# Fitting a minibinder to a fungal acyltransferase

How do you grip a protein surface that is partly greasy and partly charged? At this site on an acyl-CoA N-acyltransferase from the Hyaloscypha hepaticicola/Rhizoscyphus ericae species complex, nonpolar side chains lie among lysines, arginines, glutamates and exposed loop backbone. A binder has to cover the former without stranding the latter away from water and hydrogen-bond partners.

The target sequence, possibly one domain of the protein, is: MSAITLRPATPDDLPAIAQIGIDTNISFPIYSIGLAPPADAFVVSLARTKHFFAQPYYHFTVAVEANSPAEVVAYICFKDGGEFEEAPFQPDLPEGANVAFMEYFLGTSGEHKNTLPIKMLPELEMLDVRTGYQRKGIGKMLVEEVVKIVDGRGEGCYVHSSRMGKGLYEKFGWRALNEKGFGMELVQFGEREPFVTWDMVREVGGAVGGRKEE

The starting binder, 63 residues long, is: MDDFLDGLNESELEYVKDQMKVFFPDDFGENPTVEEVKKFFDENPDILDDMKFQIRILRKRQK

Predicted structure:
């Protein structure tokens, strides 16, 4: 019942951010195949979260209830636009990880991203809402924060979206670069259906900047 | 199709309803009904397929 407020993340928030990232994406192949039990997905997720948090061009924002300001209920990870010399995240994989899958997933994802016309665009890297805390409108509030940032800078924005997120981002002016999405084949890992995601771009000004609402 | 929601346990149904509220706030109120969700899935079969996939994975992890 308390109001939801946004604030910059601190180092103390990172374990909660890492766990939310696992829980909300638990059905995605990185967690359902690559880091499925007995592998310790939290070790990898926390290491990844710390890695990005340390970079000056990545920004984490957390959503909290005013009455419980230390309890993170959602987060955004936003990357500035521009060119950066980035060290890729290359974790030591925990015991039990599906190493072949992790190499395939990371390689395929990286190769695909390199083909996209998104150089110089800021990115909405992650937007996750804690499971069991999904109130109406919290996803919309988080997307509105991103829109405020990029419109204030006169910039477009890239997001790599799940099927569930695609509709939400479209309402704020993001459009898929390929309406069929990108299908990652998983047959060699026991899944007959490809994992389909969408690369989406919001142009400068999006729906507000002169596009009719869709 | 009609059977998907009827075959969910209570926590699974709550998960599906929560996903609808987060991602489709213009289509659902605070307390989506089973009938409202079924109608939405009839109109959005790709979302139904995604929810089926998610539930399948959640069930696998409980074993």
């Amino acid at each position: 019942m308390s109001a939801i407020t946004l604030r910059p993340a601190t180092p103390d928030d990172l374990p909660a951010i890492a766990q939310i990232g696992i829980d909300t994406n638990i059905s995605f192949p990185i967690y359902s195949i690559g880091l499925a039990p007995p592998a310790d997905a939290f070790v990898v997720s926390l290491a990844r979260t710390k890695h990005f948090f340390a970079q000056p061009y990545y920004h984490f924002t957390v959503a909290v209830e005013a009455n419980s300001p230390a309890e993170v209920v959602a987060y955004i990870c936003f990357k500035d636009g521009g060119e950066f010399e980035e060290a890729p995240f290359q974790p030591d994989l925990p015991e039990g990880a599906n190493v072949a899958f992790m190499e395939y997933f990371l390689g395929t994802s990286g190769e695909h991203k390199n083909t996209l016309p998104i150089k110089m665009l800021p990115e909405l890297e992650m937007l996750d809402v804690r499971t069991g805390y999904q109130r109406k409108g919290i996803g919309k509030m988080l997307v509105e924060e991103v829109v405020k940032i990029v419109d204030g800078r006169g910039e477009g924005c890239y997001v790599h979206s799940s099927r569930m997120g695609k509709g939400l981002y479209e309402k704020f002016g993001w459009r898929a670069l390929n309406e069929k999405g990108f299908g990652m084949e998983l047959v060699q890992f026991g899944e007959r259906e490809p994992f389909v995601t969408w690369d989406m771009v919001r142009e400068v000004g999006g729906a507000v900047g002169g596009r009719k609402e869709e | 199709m009609d059977d998907f929601l009827d075959g969910l346990n209570e926590s699974e149904l709550e998960y599906v309803k929560d996903q609808m509220k987060v991602f489709f706030p213009d289509d659902f109120g605070e307390n989506p009904t089973v009938e409202e969700v079924k109608k939405f899935f009839d109109e959005n079969p790709d979302i139904l397929d995604d929810m089926k996939f998610q539930i399948r994975i959640l069930r696998k992890r409980q074993k």

All structures and binding outcomes here come from computation, not from experiment. Each trial edits the best design so far and is compared with it. The edited residues always belong to the binder.

## Helix 3 and its charged neighbors

The first trial combines R56K and R61W. R56 forms a salt bridge with the target's E191, while R61 rests against target I26 and P37 and hydrogen-bonds to the backbone of target Y31. The pair is predicted to be harmless but no improvement, so the starting design stays. K56 finds no lasting partner, and W61 keeps only the nonpolar contacts. The lost polar interactions may be dispensable, or the broad indole ring may compensate.

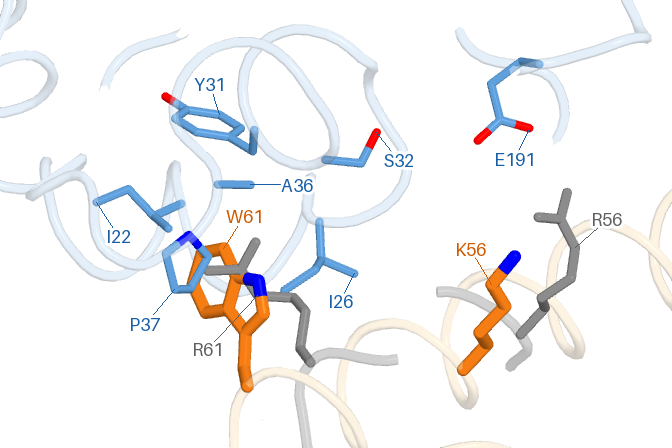
R56K and R61W near target I26, Y31, P37 and E191, with old side chains in gray, new ones in orange and target residues in blue. Here and below, any dashes link polar atoms that lie close in one sampled model; the description keeps to bonds found in a majority of the models.

Next come M20F and D50L. M20 only grazes the target's M164, and D50 lies against its R163. The predicted effect is strongly negative, and both edits are dropped. The model cannot place this binder reliably, so there are no new contacts to read. Removing an acid beside an arginine could be costly, but so could the extra bulk at position 20.

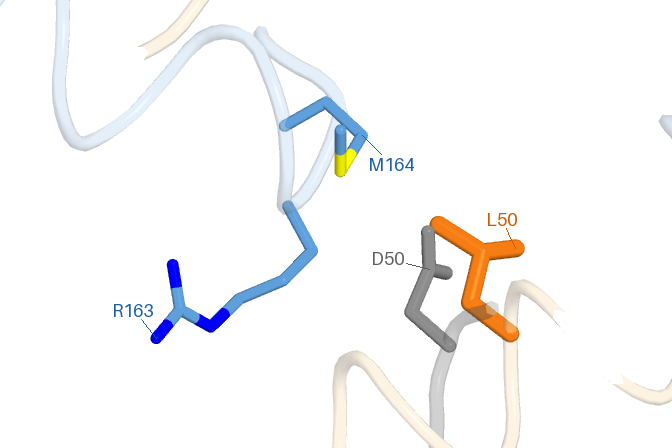
D50L beside target R163 and M164.

E30S and D46T remove acids from the binder's loop and helix 3. E30 leans on target K136, and D46 makes a salt bridge with target R163. This variant is a far poorer predicted binder and is discarded. Its position on the target is uncertain. Both edits take negative charge away from a positive neighbor, and either could be responsible.

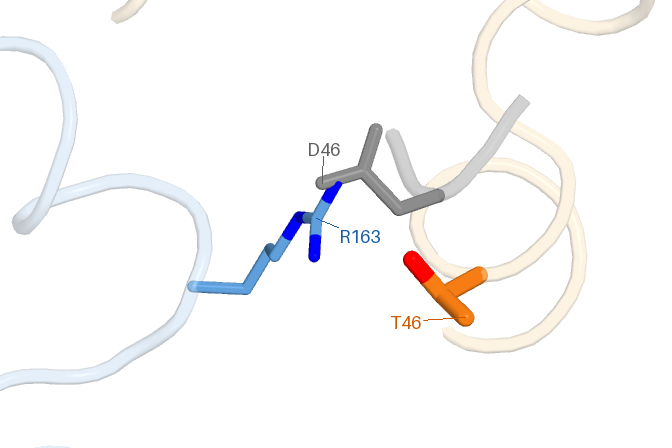
D46T beside target R163.

D50E lengthens the acid that lies against target R163 by one methylene. It is expected to help and joins the best design so far. E50 reaches target M164 as well as R163, although the binder's F24 loses touch with M164 and its I57 with target S32. The longer side chain probably covers more surface while keeping negative charge near the arginine.

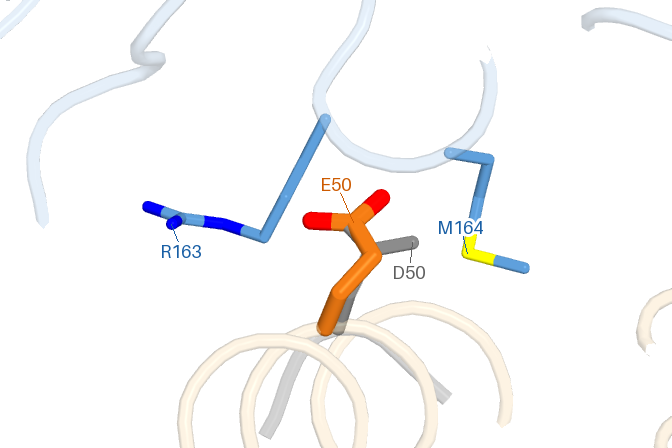
D50E with target R163 and M164.

The next trial pairs K21E with Q54R. K21, in helix 1, contacts target Q134 and hydrogen-bonds to its backbone, while Q54 sits against target S27. Together they are predicted to destabilize the complex, and neither is kept. No dependable bound structure emerges. Glutamate cannot donate the hydrogen bond that lysine did, and arginine may crowd S27, but the blame cannot be divided.

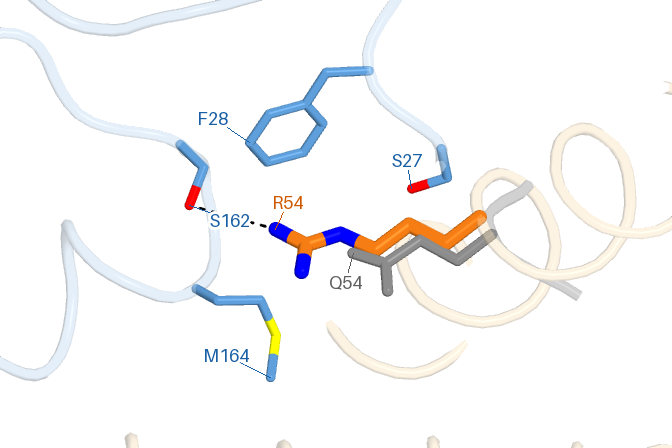
Q54R among target S27, F28, S162 and M164.

M51Y puts an aromatic ring in place of a methionine that nestles against target M164. The edit is expected to hurt badly, so M51 stays. The model again fails to settle on a binding position. A plausible reading is that flexible methionine adapts to a space that a broad, rigid ring cannot fit.

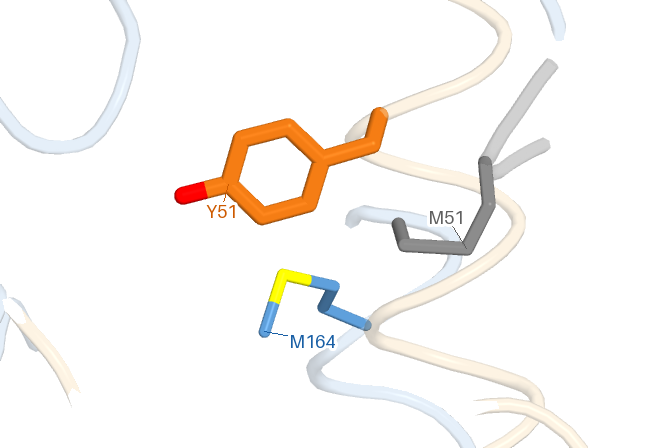
M51Y next to target M164.

## The binder's loop and the flanking helices

G29D and I57L arrive together. G29 merely brushes target K136, and I57 contacts target S27. The result is a much better predicted binder, and both edits carry forward. D29 forms a salt bridge with K136, while L57 settles against target P29 and E191. Helix 1 adjusts too: Y15 gains a hydrogen bond to S27, and K21 shifts its backbone partner from target Q134 to Y133. A new charge pair and a better-fitting branched side chain could both contribute.

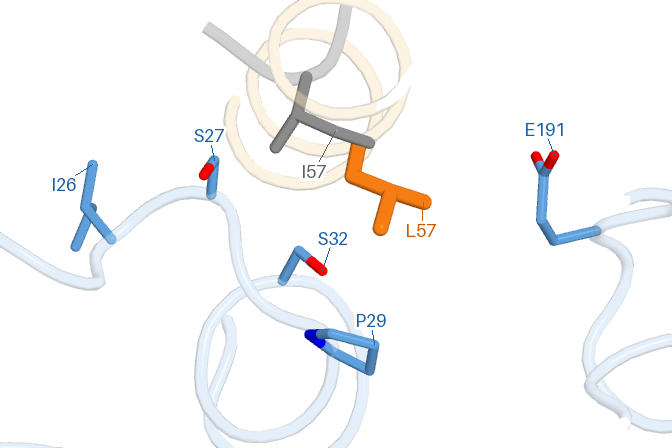
I57L among target I26, S27, P29, S32 and E191.

F53M replaces a ring that now spreads across target E191, E193, P194 and F195. The predicted effect is negative, and F53 is retained. Of those partners, methionine keeps only F195, and the binder's Q54 and L58 lose contacts nearby. This patch seems to need the width of a ring.

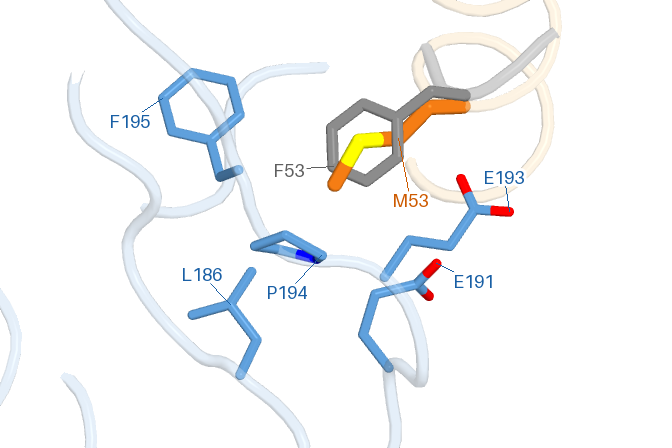
F53M facing target L186, E191, E193, P194 and F195.

E30D shortens a loop residue that runs along target Q134, R135 and K136. It is predicted to be neutral and is not adopted here. D30 gives up R135 but gains a hydrogen bond to the backbone of K136, which looks like an even trade.

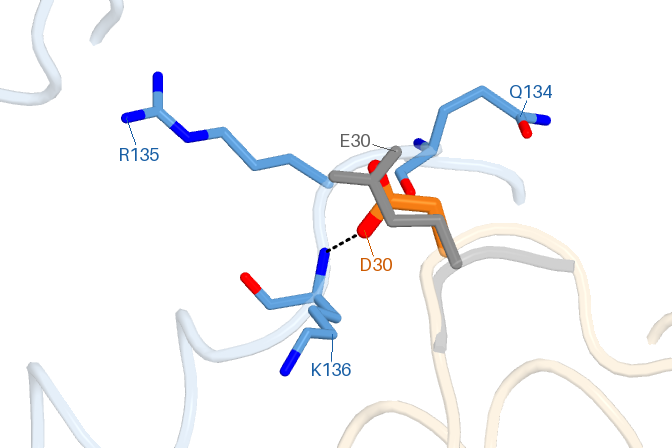
E30D beside target Q134, R135 and K136.

V22T swaps a methyl group for a hydroxyl where helix 1 meets target V129. The edit is predicted to be harmless, without any gain, so valine stays. T22 makes only glancing contact with target V129, G139 and L168, while the binder's P25 picks up target K140. The similar shapes of valine and threonine may explain the tolerance.

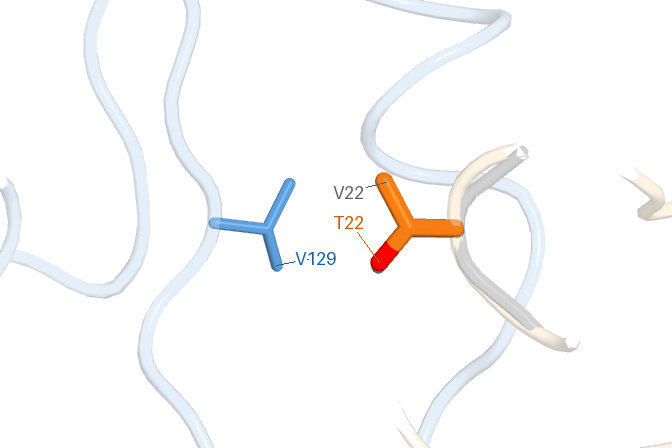
V22T next to target V129.

F23M is tried with D29Y. F23 lies over target M164 and G165, and D29 holds the salt bridge to target K136. The combination is predicted to be very harmful and is rejected. Both new residues touch the same partners as before, but tyrosine cannot form the salt bridge. That loss is a likely cost, though methionine may also cover the surface at G165 less well than a flat ring.

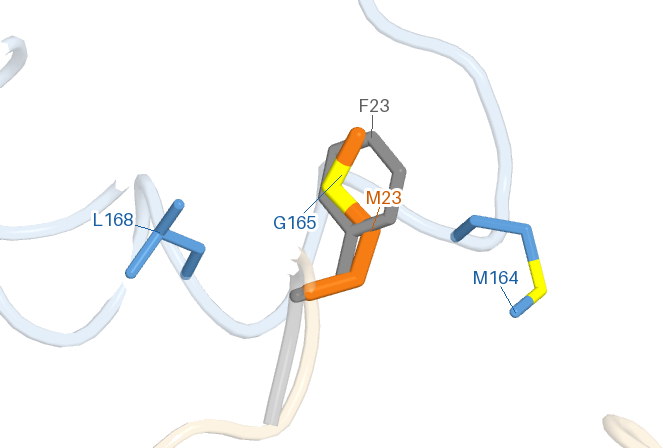
F23M with target M164, G165 and L168.

## Around the target's glycine-rich loop and across the site

D18S edits a helix 1 residue that hydrogen-bonds to the backbone of target G132. It is predicted to stabilize the complex and is carried forward. Serine preserves that bond and adds contact with target T131. Elsewhere, the binder's Y15, K21 and R61 gain hydrogen bonds to the target's backbone. A small neutral hydroxyl may sit more easily against this loop than a carboxylate, which is costly to strip of water.

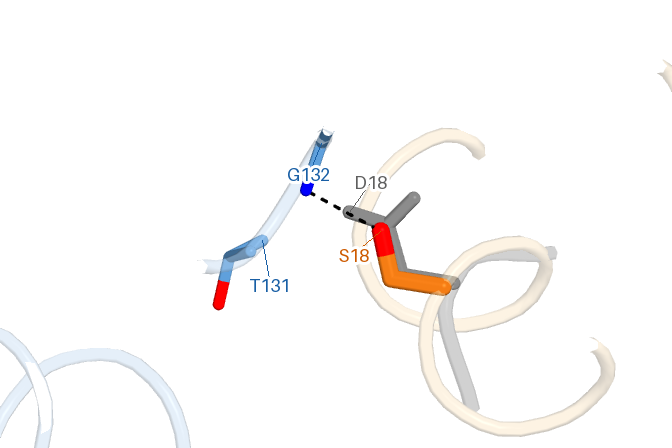
D18S beside target T131 and G132.

Q19A comes with M51F. Q19 lightly touches target T24 and M164, and M51 still rests on M164. The pair is expected to hurt greatly and is dropped. A19 has no consistent contact, while F51 remains against M164, so the contacts say little about why. The earlier tyrosine result makes the ring at position 51 a suspect, although Q19A may share the blame.

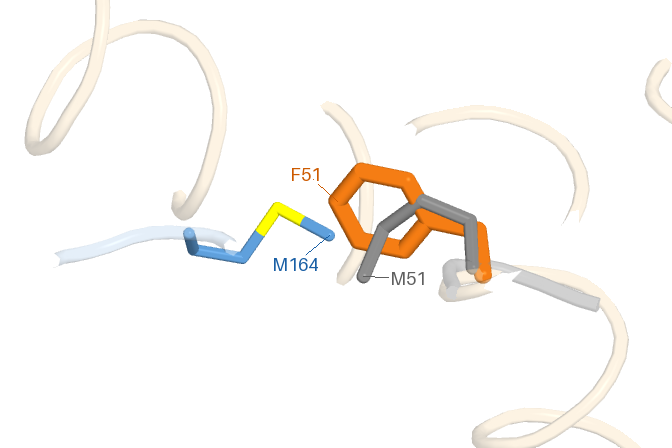
M51F next to target M164.

E30K reverses the charge alongside target Q134, R135 and K136. It is paired with K60R, at a lysine that forms a salt bridge with target E191 and bonds to the backbone of target G190. The predicted effect is negligible, and neither edit is kept. K30 barely reaches K136. R60 retains the salt bridge, touches target I33 and bonds to the backbone of target F189 instead. Gains may offset losses, or the charge at position 30 may matter little with D29 present.

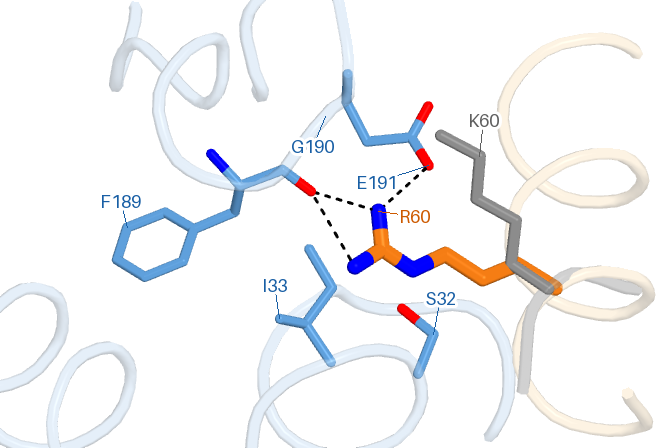
K60R among target S32, I33, F189, G190 and E191.

E30D returns, now with K21V. E30 still runs along target Q134, R135 and K136, and K21 hydrogen-bonds to the backbone of target Y133 and Q134. The pair is predicted to be helpful, and both enter the best design so far. V21 lies against Q134 and R135, D30 bonds to the backbone of K136, and the binder's N31 gains a backbone-to-backbone bond with Q134. Since E30D alone was neutral in an earlier design, valine or the combination probably matters, perhaps by removing positive charge near R135.

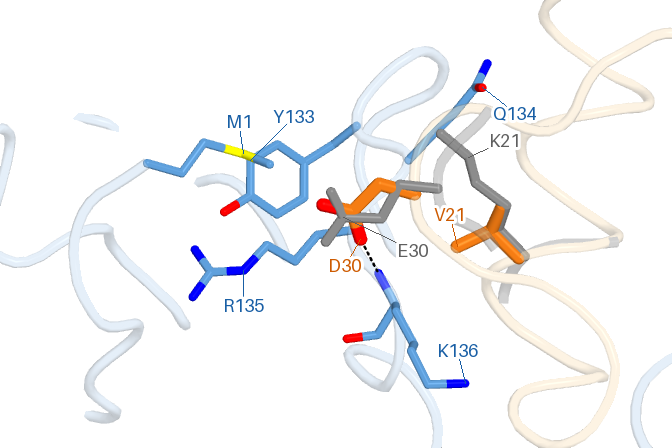
K21V and E30D along target Y133, Q134, R135 and K136.

K17R changes a lysine that only skims target Q134. It is expected neither to help nor to hurt, so K17 remains. Arginine makes closer contact and a hydrogen bond with Q134. At the edge of an interface, such a bond may do little more than replace one with water.

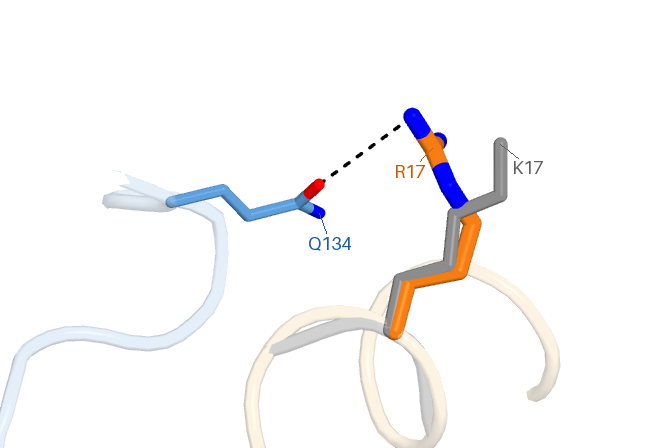
K17R beside target Q134.

## The C-terminal end of helix 3

L57R puts a positive charge in place of the leucine that sits against target P29 and E191. It is predicted to destabilize the complex and is not kept. R57 makes no salt bridge with E191 and lies against target S27 instead, while the binder's Y15 loses its hydrogen bond to that serine. A compact nonpolar side chain seems to suit this space better.

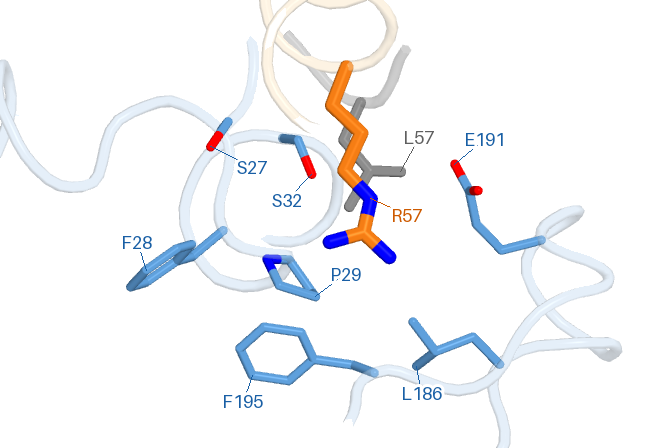
L57R among target S27, F28, P29, S32, L186, E191 and F195.

R61K keeps the charge of an arginine that spans target I26, Y31, S32, A36 and P37 and bonds to the backbone of target Y31 and L35. The variant is a poorer predicted binder, so R61 stays. Lysine loses those hydrogen bonds and touches only I26, S32 and P37. Because tryptophan was tolerated here alongside R56K, a large, flat end group may matter more than charge.

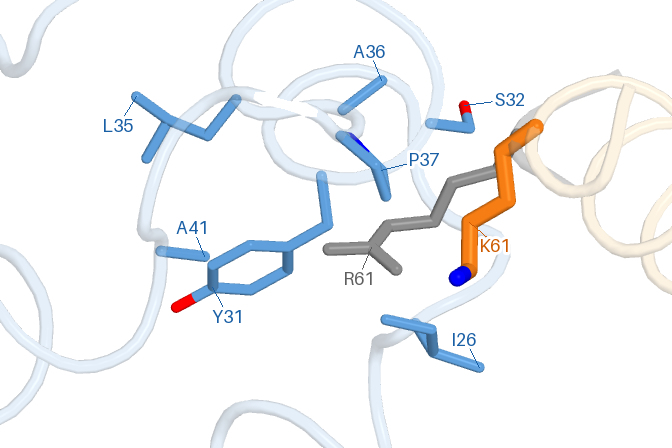
R61K with target I26, Y31, S32, L35, A36 and P37.

## What this target wants

The best design overall carries D18S, K21V, G29D, E30D, D50E and I57L. It is a far better predicted binder than the start, with a confidently modelled interface.

Its sequence is: MDDFLDGLNESELEYVKSQMVVFFPDDFDDNPTVEEVKKFFDENPDILDEMKFQIRLLRKRQK

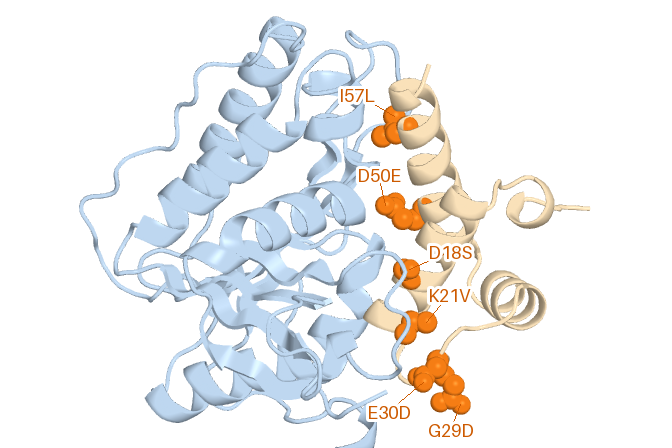
The final complex, with the target in pale blue, the binder in pale orange and the side chains that differ from the start as orange spheres.

The predictions favor a nonpolar cluster around target M164, supplied by the binder's F23, F24, I47 and M51, with a flexible side chain at 51. Further along helix 3, they favor an aromatic ring at 53 against target F195, leucine at 57 against target P29, and a broad side chain such as arginine at 61.

Around these contacts, the preferred design matches the target's charges. Its D46 and E50 flank target R163, D29 pairs with target K136, and D26 with target K171. R56 and K60 face target E191, though edits there appear tolerated. Along the target loop from T131 to K136, the predictions favor short side chains: serine at 18, and valine at 21 together with aspartate at 30. Binder positions 17 and 22 accept conservative swaps without predicted benefit.

The predictions argue against rings at 51, methionine at 53, arginine at 57 and lysine at 61. Removing the acids at 29, 46 or 50 also looks risky, although each was removed only alongside another edit.